Fitting an antibody to a stress-response A/B barrel protein

A lone cysteine sits on a glutamate-rich helix of the target, a bacterial stress-response A/B barrel domain-containing protein. The binder, an antibody Fv, covers this helix and its neighbours. All structures and binding effects here are computed rather than measured, and may be mistaken.

Target sequence: MIKHVVMWEFKDQAAGNTKEENIELAAEKLCSLKDLVEQIKFLEVGKNINQSGAAYELVLITEFESSADLDQYQIHPEHEKVKTFIGEVAAKRVLVDYEK

Starting design: VH: QVQLVQSGAEVKKPGASVKVSCKASGYDFHYFRISWVRQAPGQGIEWMGWISPFFDRTNYAQKVQGRVTMTTDRSTSTAYMDLRSLRSDDTAVYYCARHRLFPPDNPSVPKLTDVWGQGTTVTVSS VL: DVVMTQSPLSLPVTLGQPASISCRSSQSLVDSFGNTLLNWFQQRPGQSPRRLIYKVSNRDSGVPDRFSGSGSGTDFTLKISRVEAEDVGFYYCMQQNIRSATFGGGTKVEIK

Predicted complex (target, then binder):
């Protein structure tokens, strides 16, 4: 199993929406991928509750059976649509992929 | 299968309160807003507001602001709409619905389609 | 606030003939991504509303191709190319954005 963990910080305002509105849109779009991309075996989206300056604002946690399945997810048309939206509204992105 | 199942019909007197439940199944309740609308007899559909379980936030239509409270219970995947200080013109069928913030480009995936509850008739009469 | 105005309020039609319903918004419905979040709903007698059209012109799953939507900016139209008996009921336009939604007043379609 491969874990794919991504975290974002968002712009204060983008796409005509507030930061909080864009985080909510991102969460809905990310959650929907579970039903659109068969390679995803687990998906969770989490809102940050930490108030420190080190905290990011949204996390995606996904699991895949193999690196090949993760690669297929990365190029999936539905993933590309979500990536395009998040690219317009996010300020920072970090990730960790690991084997479990 | 995605479903929203509402509580049963209610008869109330003016000045009372009503609390309508809306139990979701077949999708991950936490990530999607629940909207509430109502329809008075022989009238059109009126939007009342939405609740976001993800942010624990609400937005209410101005006409019902101050009299309505929307809540959710994640452990039971249930949304609630509590309308207070009932008047005769609150007599309506009340619907919950999962309205998407961003409608999908391809509605062929059943879990991503628009979903409505069966409606709850609330009658307010002396 | 966005106001949605529908016409006509009542639309008696002959079976097999076309029907056309108009919806106008008080302001442009185009968002910053160029999307127009204008929907059409059908409510058959005794039933919950059902979405027919989303984003102006896209038919929802299972909606017959005799239903079509069109329009831009502030003016929108739902057309039924050949009315069937099962099309009797109310039709509503609805705009939505991230903050709220607004329904039109509705149009009753009935067989004359």
């Amino acid at each position: 199993m491969i874990k794919h963990v991504v975290m974002w910080e968002f712009k204060d305002q983008a796409a005509g929406n507030t930061k909080e509105e864009n985080i909510e849109l991102a969460a809905e779009k990310l959650c929907s991928l579970k039903d659109l991309v068969e390679q995803i075996k687990f998906l969770e989206v989490g809102k940050n509750i930490n108030q420190s300056g080190a905290a990011y604002e949204l996390v995606l946690i996904t699991e895949f059976e193999s690196s090949a399945d993760l690669d297929q997810y990365q190029i999936h048309p539905e993933h590309e649509k979500v990536k395009t939206f998040i690219g317009e509204v996010a300020a920072k992105r970090v990730l960790v992929d690991y084997e479990k | 299968q995605v479903q929203l199942v509402q509580s049963g019909a209610e008869v109330k007197k003016p000045g009372a309160s009503v609390k309508v439940s809306c139990k979701a199944s077949g999708y991950d309740f936490h990530y999607f807003r629940i909207s509430w609308v109502r329809q008075a007899p022989g009238q059109g559909i009126e939007w009342m507001g939405w609740i976001s379980p993800f942010f624990d936030r609400t937005n209410y239509a101005q006409k019902v602001q101050g009299r309505v409270t929307m809540t959710t219970d994640r452990s039971t995947s249930t949304a609630y709409m509590d309308l207070r200080s009932l008047r005769s013109d609150d007599t309506a069928v009340y619907y919950c619905a999962r309205h998407r913030l961003f409608p999908p480009d391809n509605p062929s995936v059943p879990k991503l389609t628009d979903v409505w509850g069966q409606g709850t008739t609330v009658t307010v009469s002396s | 606030d966005v106001v949605m105005t529908q016409s006509p309020l009542s639309l008696p039609v002959t079976l097999g003939q076309p029907a056309s319903i108009s919806c106008r918004s008080s302001q442009s419905l185009v968002d910053s991504f160029g999307n127009t979040l204008l929907n059409w709903f059908q409510q058959r007698p005794g039933q919950s509303p059902r979405r027919l059209i989303y984003k102006v012109s896209n038919r929802d799953s299972g909606v017959p191709d005799r239903f079509s939507g069109s329009g831009s900016g502030t003016d929108f139209t739902l057309k039924i190319s050949r009315v069937e008996a099962e099309d009797v009921g109310f039709y509503y336009c609805m705009q939505q954005n991230i903050r709220s939604a607004t329904f039109g007043g509705g149009t009753k379609v009935e067989i004359k």

Binder residues are marked HC for heavy chain or LC for light chain, and unmarked residues belong to the target. Numbering is sequential along each chain.

The first variant changes LC I to K at position 98, where isoleucine rests against E21 and L25. The mutation is predicted to impair recognition of the target. Lysine forms a salt bridge with E21 and hydrogen bonds to N17 and the G16 backbone, but it leaves L25, and LC R99 loses its own bridge to E21. The new polar contacts apparently do not repay these losses.

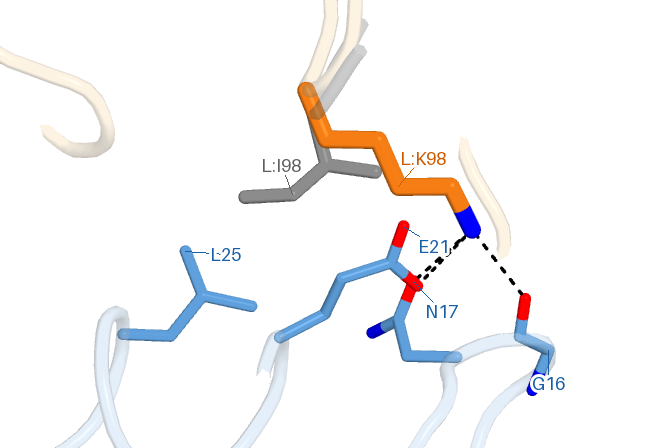
LC I (gray) to K (orange) at position 98, with target G16, N17, E21 and L25 in blue. Each close-up shows one of several predicted models, with close polar atoms joined by dashes; some don't hold up in repeat predictions, and the text doesn't count them.

HC F32, which lies against E28 and C31, is next changed to Y. Compared with the working design, still the starting sequence, this variant is expected to bind about equally well and is set aside. Tyrosine touches the same residues, and its hydroxyl seems to add little.

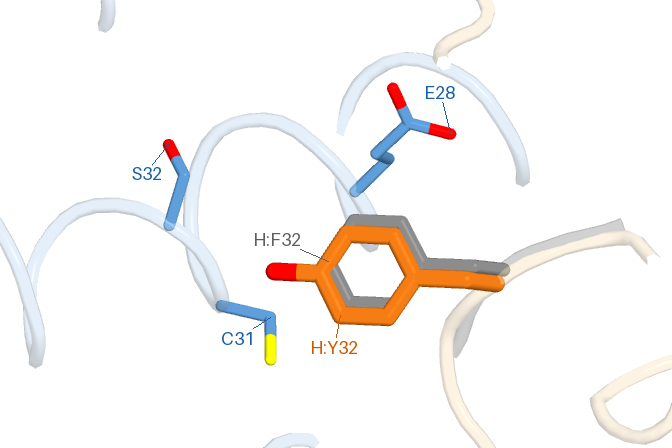
HC F to Y at position 32, near target E28, C31 and S32.

Two HC mutations come together, S to G at position 52 and L to G at position 112. The serine hydrogen-bonds to E24, and the leucine contacts S32 and L36. In the model, the variant performs on par with the working design, which is retained. Those contacts largely vanish, but HC R57 gains salt bridges to E21 and E24, perhaps compensating.

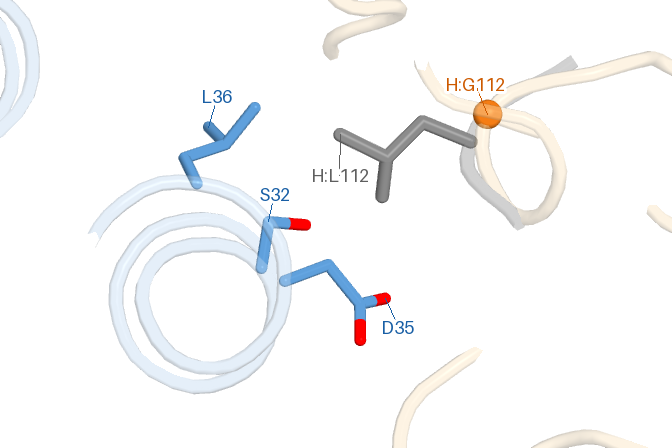
HC L to G at position 112, near target S32, D35 and L36.

Another HC pair is F to D at position 54 and K to R at position 111. The phenylalanine nestles among A27, K47 and L58, while the lysine touches D35. Carrying both mutations, the binder is predicted to attach less firmly. Arginine bridges to D35, but aspartate keeps only K47. Lost hydrophobic packing is a plausible cause, although the two effects cannot be separated.

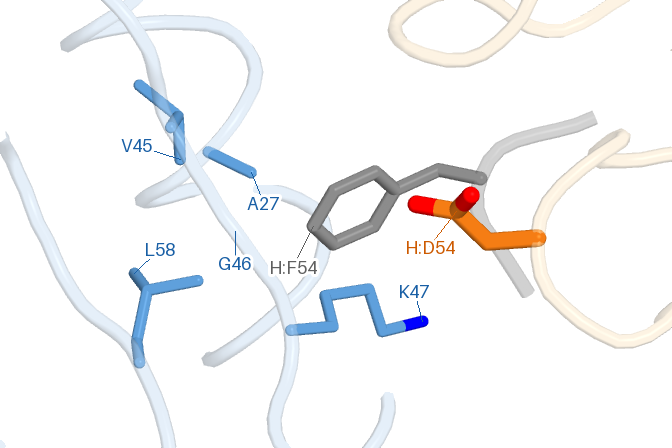
HC F to D at position 54, near target A27, K47 and L58.

HC R to D at position 33 reverses a charge that pairs with E24. When it enters the working design, computed binding declines sharply. The binder can no longer be placed reliably on the target, so the new contacts are unknown. Repulsion between aspartate and the acidic helix is the likely reason.

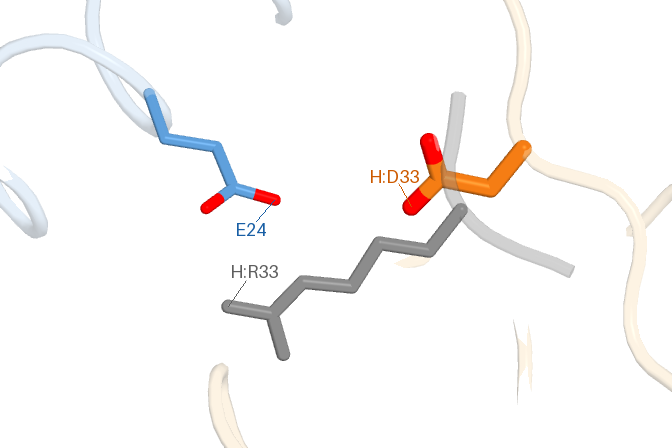
HC R to D at position 33, with target E24.

HC L to V at position 101 shortens a residue that contacts L25 and E28 and hydrogen-bonds to E28 through its backbone. Predicted binding remains comparable, and leucine stays. Valine only grazes E28, suggesting that these contacts contribute little.

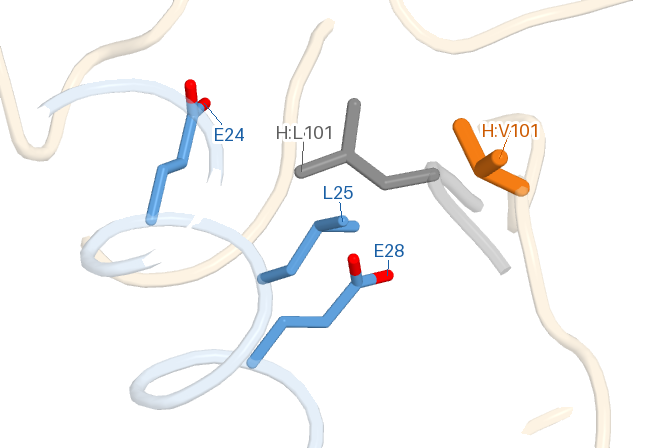
HC L to V at position 101, near target E24, L25 and E28.

HC R to K at position 100 is combined with LC R to P at position 99. The HC arginine pairs with E28 and hydrogen-bonds to S32, while the LC arginine pairs with E21. According to the model, the combination probably impairs recognition. Both salt bridges disappear, and LC I98 comes away from E21 and L25. Lysine's shorter reach, proline's rigid, uncharged ring, or both could be responsible.

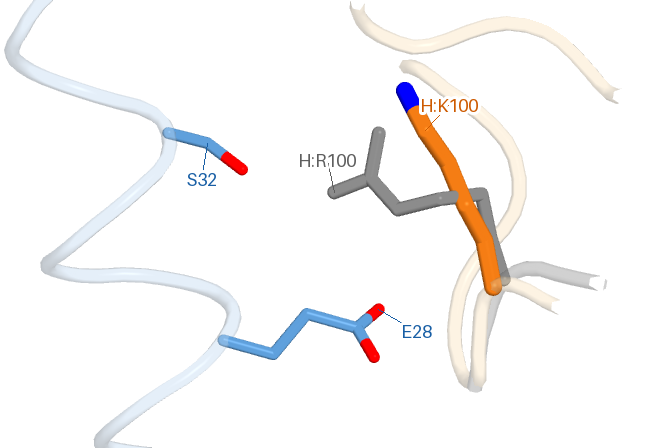
HC R to K at position 100, near target E28 and S32.

The next variant joins HC Y to D at position 31 with HC F to Y at position 55. The original tyrosine covers C31 and V45 and hydrogen-bonds to the V45 backbone, and the phenylalanine meets E20, I23, E24 and K47. This variant is predicted to bind far worse than the working design. Aspartate loses V45, and the new tyrosine loses E20. A weakened hold on the V45 strand may matter, but neither mutation is tested alone.

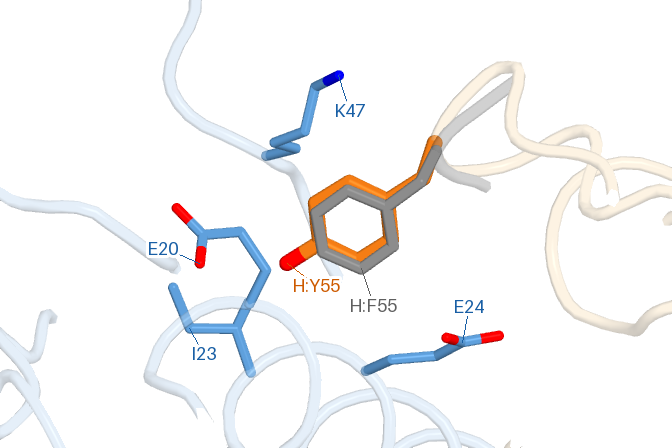
HC F to Y at position 55, near target E20, I23, E24 and K47.

LC S to G at position 32 removes a side chain from a residue that touches A15 and hydrogen-bonds to its backbone. The variant performs better in the model and becomes the working design. Glycine hardly reaches A15, but neighbouring LC F33 now contacts L25 and V89, and the HC F102 backbone gains a hydrogen bond to E28. A smaller, more flexible residue may let the LC F33 ring settle onto hydrophobic surface.

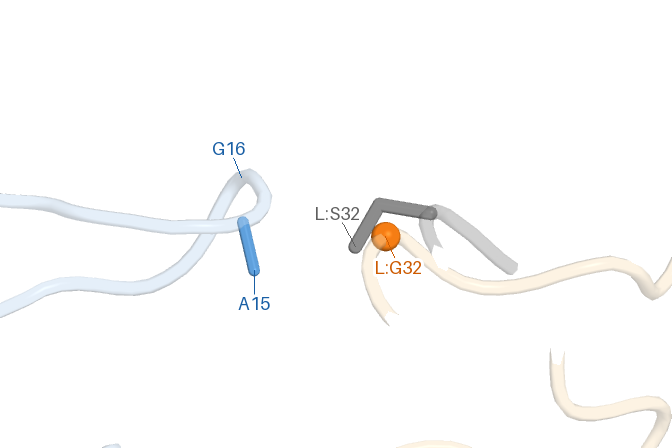
LC S to G at position 32, near target A15 and G16.

HC S to F at position 52 puts a large ring in place of a hydrogen-bond partner of E24. With it, the binder is expected to attach less firmly. The ring lies against E24, but HC F32 loses E28 and C31, and HC R100 loses its packing against E28. Since glycine is tolerated here in the earlier pair, crowding is a likelier cause than the missing hydrogen bond.

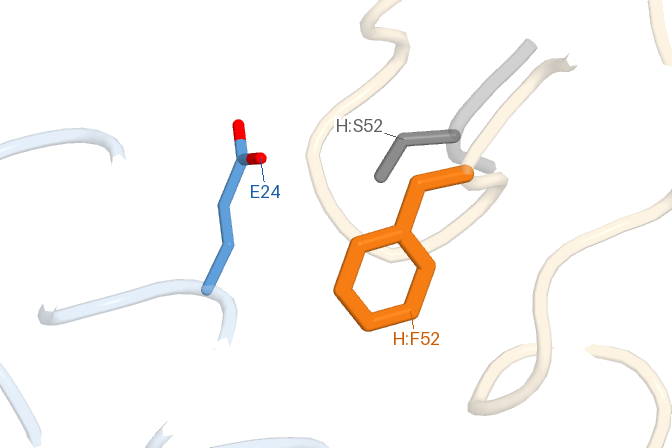
HC S to F at position 52, near target E24.

LC G to R at position 32 replaces the glycine that skims A15. On its introduction, modelled binding declines. Arginine touches A15 and forms a salt bridge with E88, yet LC F33 shifts from L25 and V89 back to E88. The placement of that ring seems to be worth more than an added charge pair.

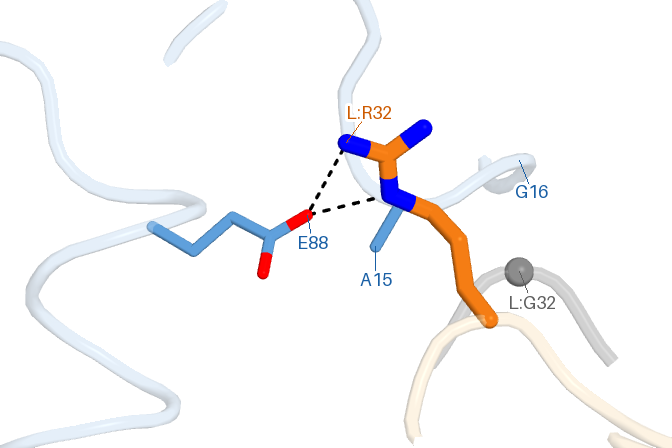
LC G to R at position 32, near target A15, G16 and E88.

HC V to Y at position 109 enlarges a side chain resting on L36. Computed binding stays comparable, so valine is kept. Tyrosine also contacts only L36, and its extra bulk apparently finds no use.

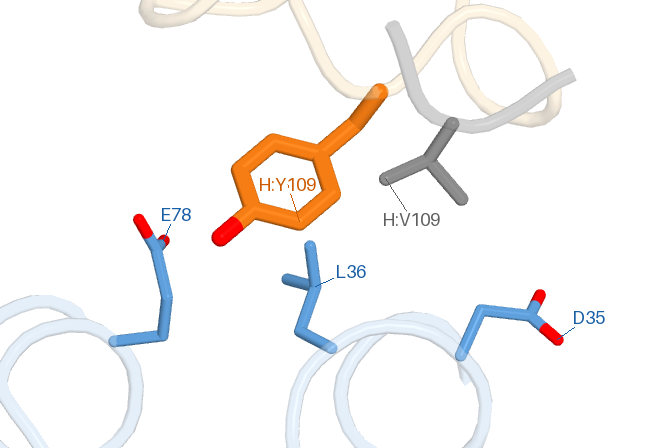
HC V to Y at position 109, near target D35, L36 and E78.

LC I to L at position 98 revisits the contact with E21 and L25. The prediction is that recognition probably stays intact, and the working design is unchanged. Leucine keeps both partners and adds N17. Taken with the lysine variant, this suggests that hydrophobic character matters more here than branching.

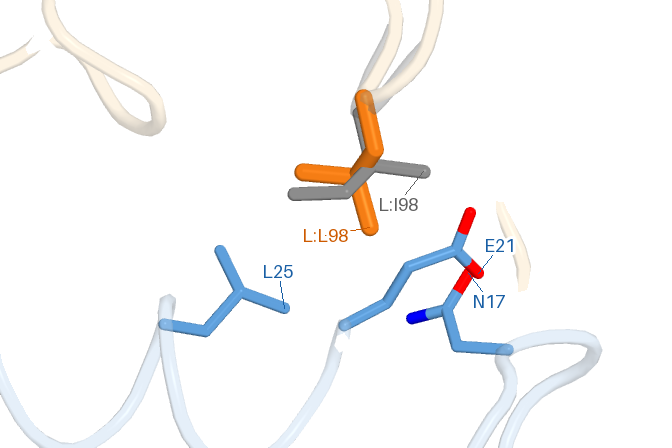
LC I to L at position 98, near target N17, E21 and L25.

HC F to Y at position 102 adds a hydroxyl to a residue that leans on K29 and hydrogen-bonds to E28 through its backbone. The variant is predicted to bind better than the working design and replaces it. Tyrosine gives up that bond but spans L25 and K29, while HC R33 gains packing against E24. A closer fit along the helix may explain the gain, as the hydroxyl has no evident hydrogen-bond partner on the target.

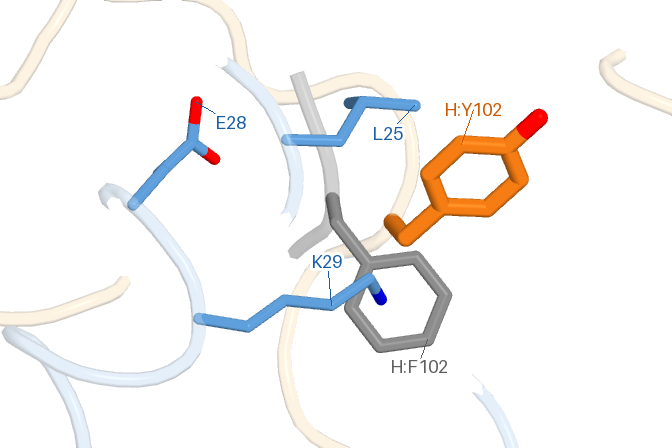
HC F to Y at position 102, near target L25, E28 and K29.

HC F to M at position 55 arrives with HC P to L at position 107. The phenylalanine contacts E20, I23, E24 and K47, whereas the proline has no lasting target contact. The pair performs better in the model, and both mutations are carried forward. Methionine keeps the same partners, leucine stays off the target, and HC F54 extends to V45 and G46. A flexible methionine might make room for that ring, or removing proline might relax its loop, so neither can take the credit alone.

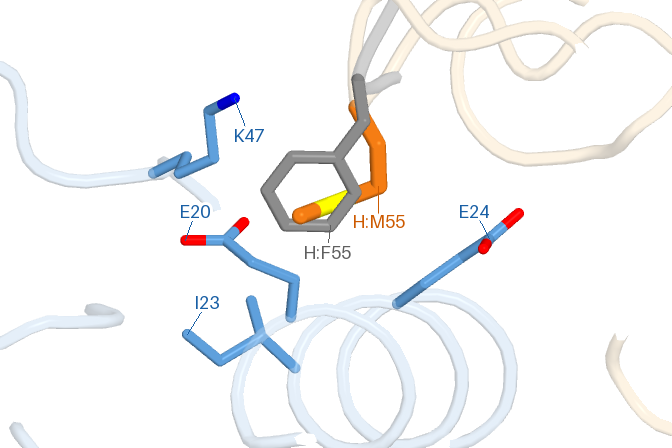
HC F to M at position 55, near target E20, I23, E24 and K47.

HC Y to W at position 31 widens the ring that covers C31 and V45. Carrying tryptophan, the binder is predicted to attach less firmly, and tyrosine stays. The hydrogen bond to the V45 backbone survives, but packing against V45 is lost and HC F32 leaves C31. The larger ring probably fits this spot poorly.

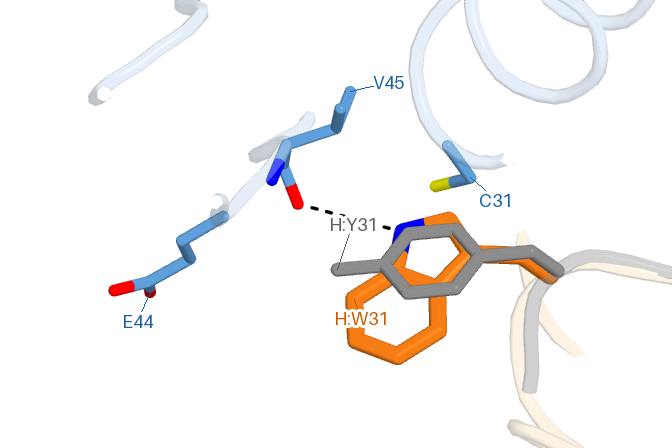
HC Y to W at position 31, near target C31, E44 and V45.

The best design therefore carries LC G32 with HC M55, Y102 and L107. It has a confidently modelled interface and is predicted to bind far better than the start.

Final design: VH: QVQLVQSGAEVKKPGASVKVSCKASGYDFHYFRISWVRQAPGQGIEWMGWISPFMDRTNYAQKVQGRVTMTTDRSTSTAYMDLRSLRSDDTAVYYCARHRLYPPDNLSVPKLTDVWGQGTTVTVSS VL: DVVMTQSPLSLPVTLGQPASISCRSSQSLVDGFGNTLLNWFQQRPGQSPRRLIYKVSNRDSGVPDRFSGSGSGTDFTLKISRVEAEDVGFYYCMQQNIRSATFGGGTKVEIK

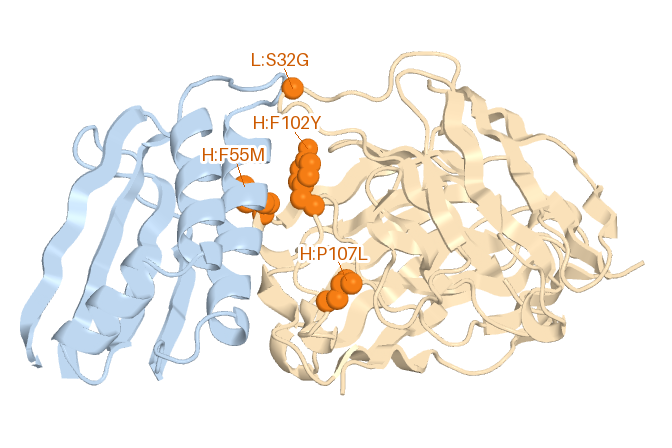
The final complex, with the target pale blue, the binder pale orange and side chains that differ from the start as orange spheres.

Against this target, the predictions favor arginines facing the helix's glutamates, most clearly HC R33 at E24, and less certainly HC R100 at E28 and LC R99 at E21. Around them, they favor closely fitted packing: tyrosine at HC 31 over C31 and V45, probably phenylalanine at HC 54 beside a nonpolar HC 55, tyrosine at HC 102, and isoleucine or leucine at LC 98. Glycine is preferred at LC 32, apparently helping LC F33 reach L25 and V89, while HC 101, 109 and 112 appear more forgiving. The predictions argue against an acid at HC 33, and possibly at HC 31 and 54, against excess bulk at HC 31 or 52, and against new salt bridges that come at the cost of hydrophobic contact.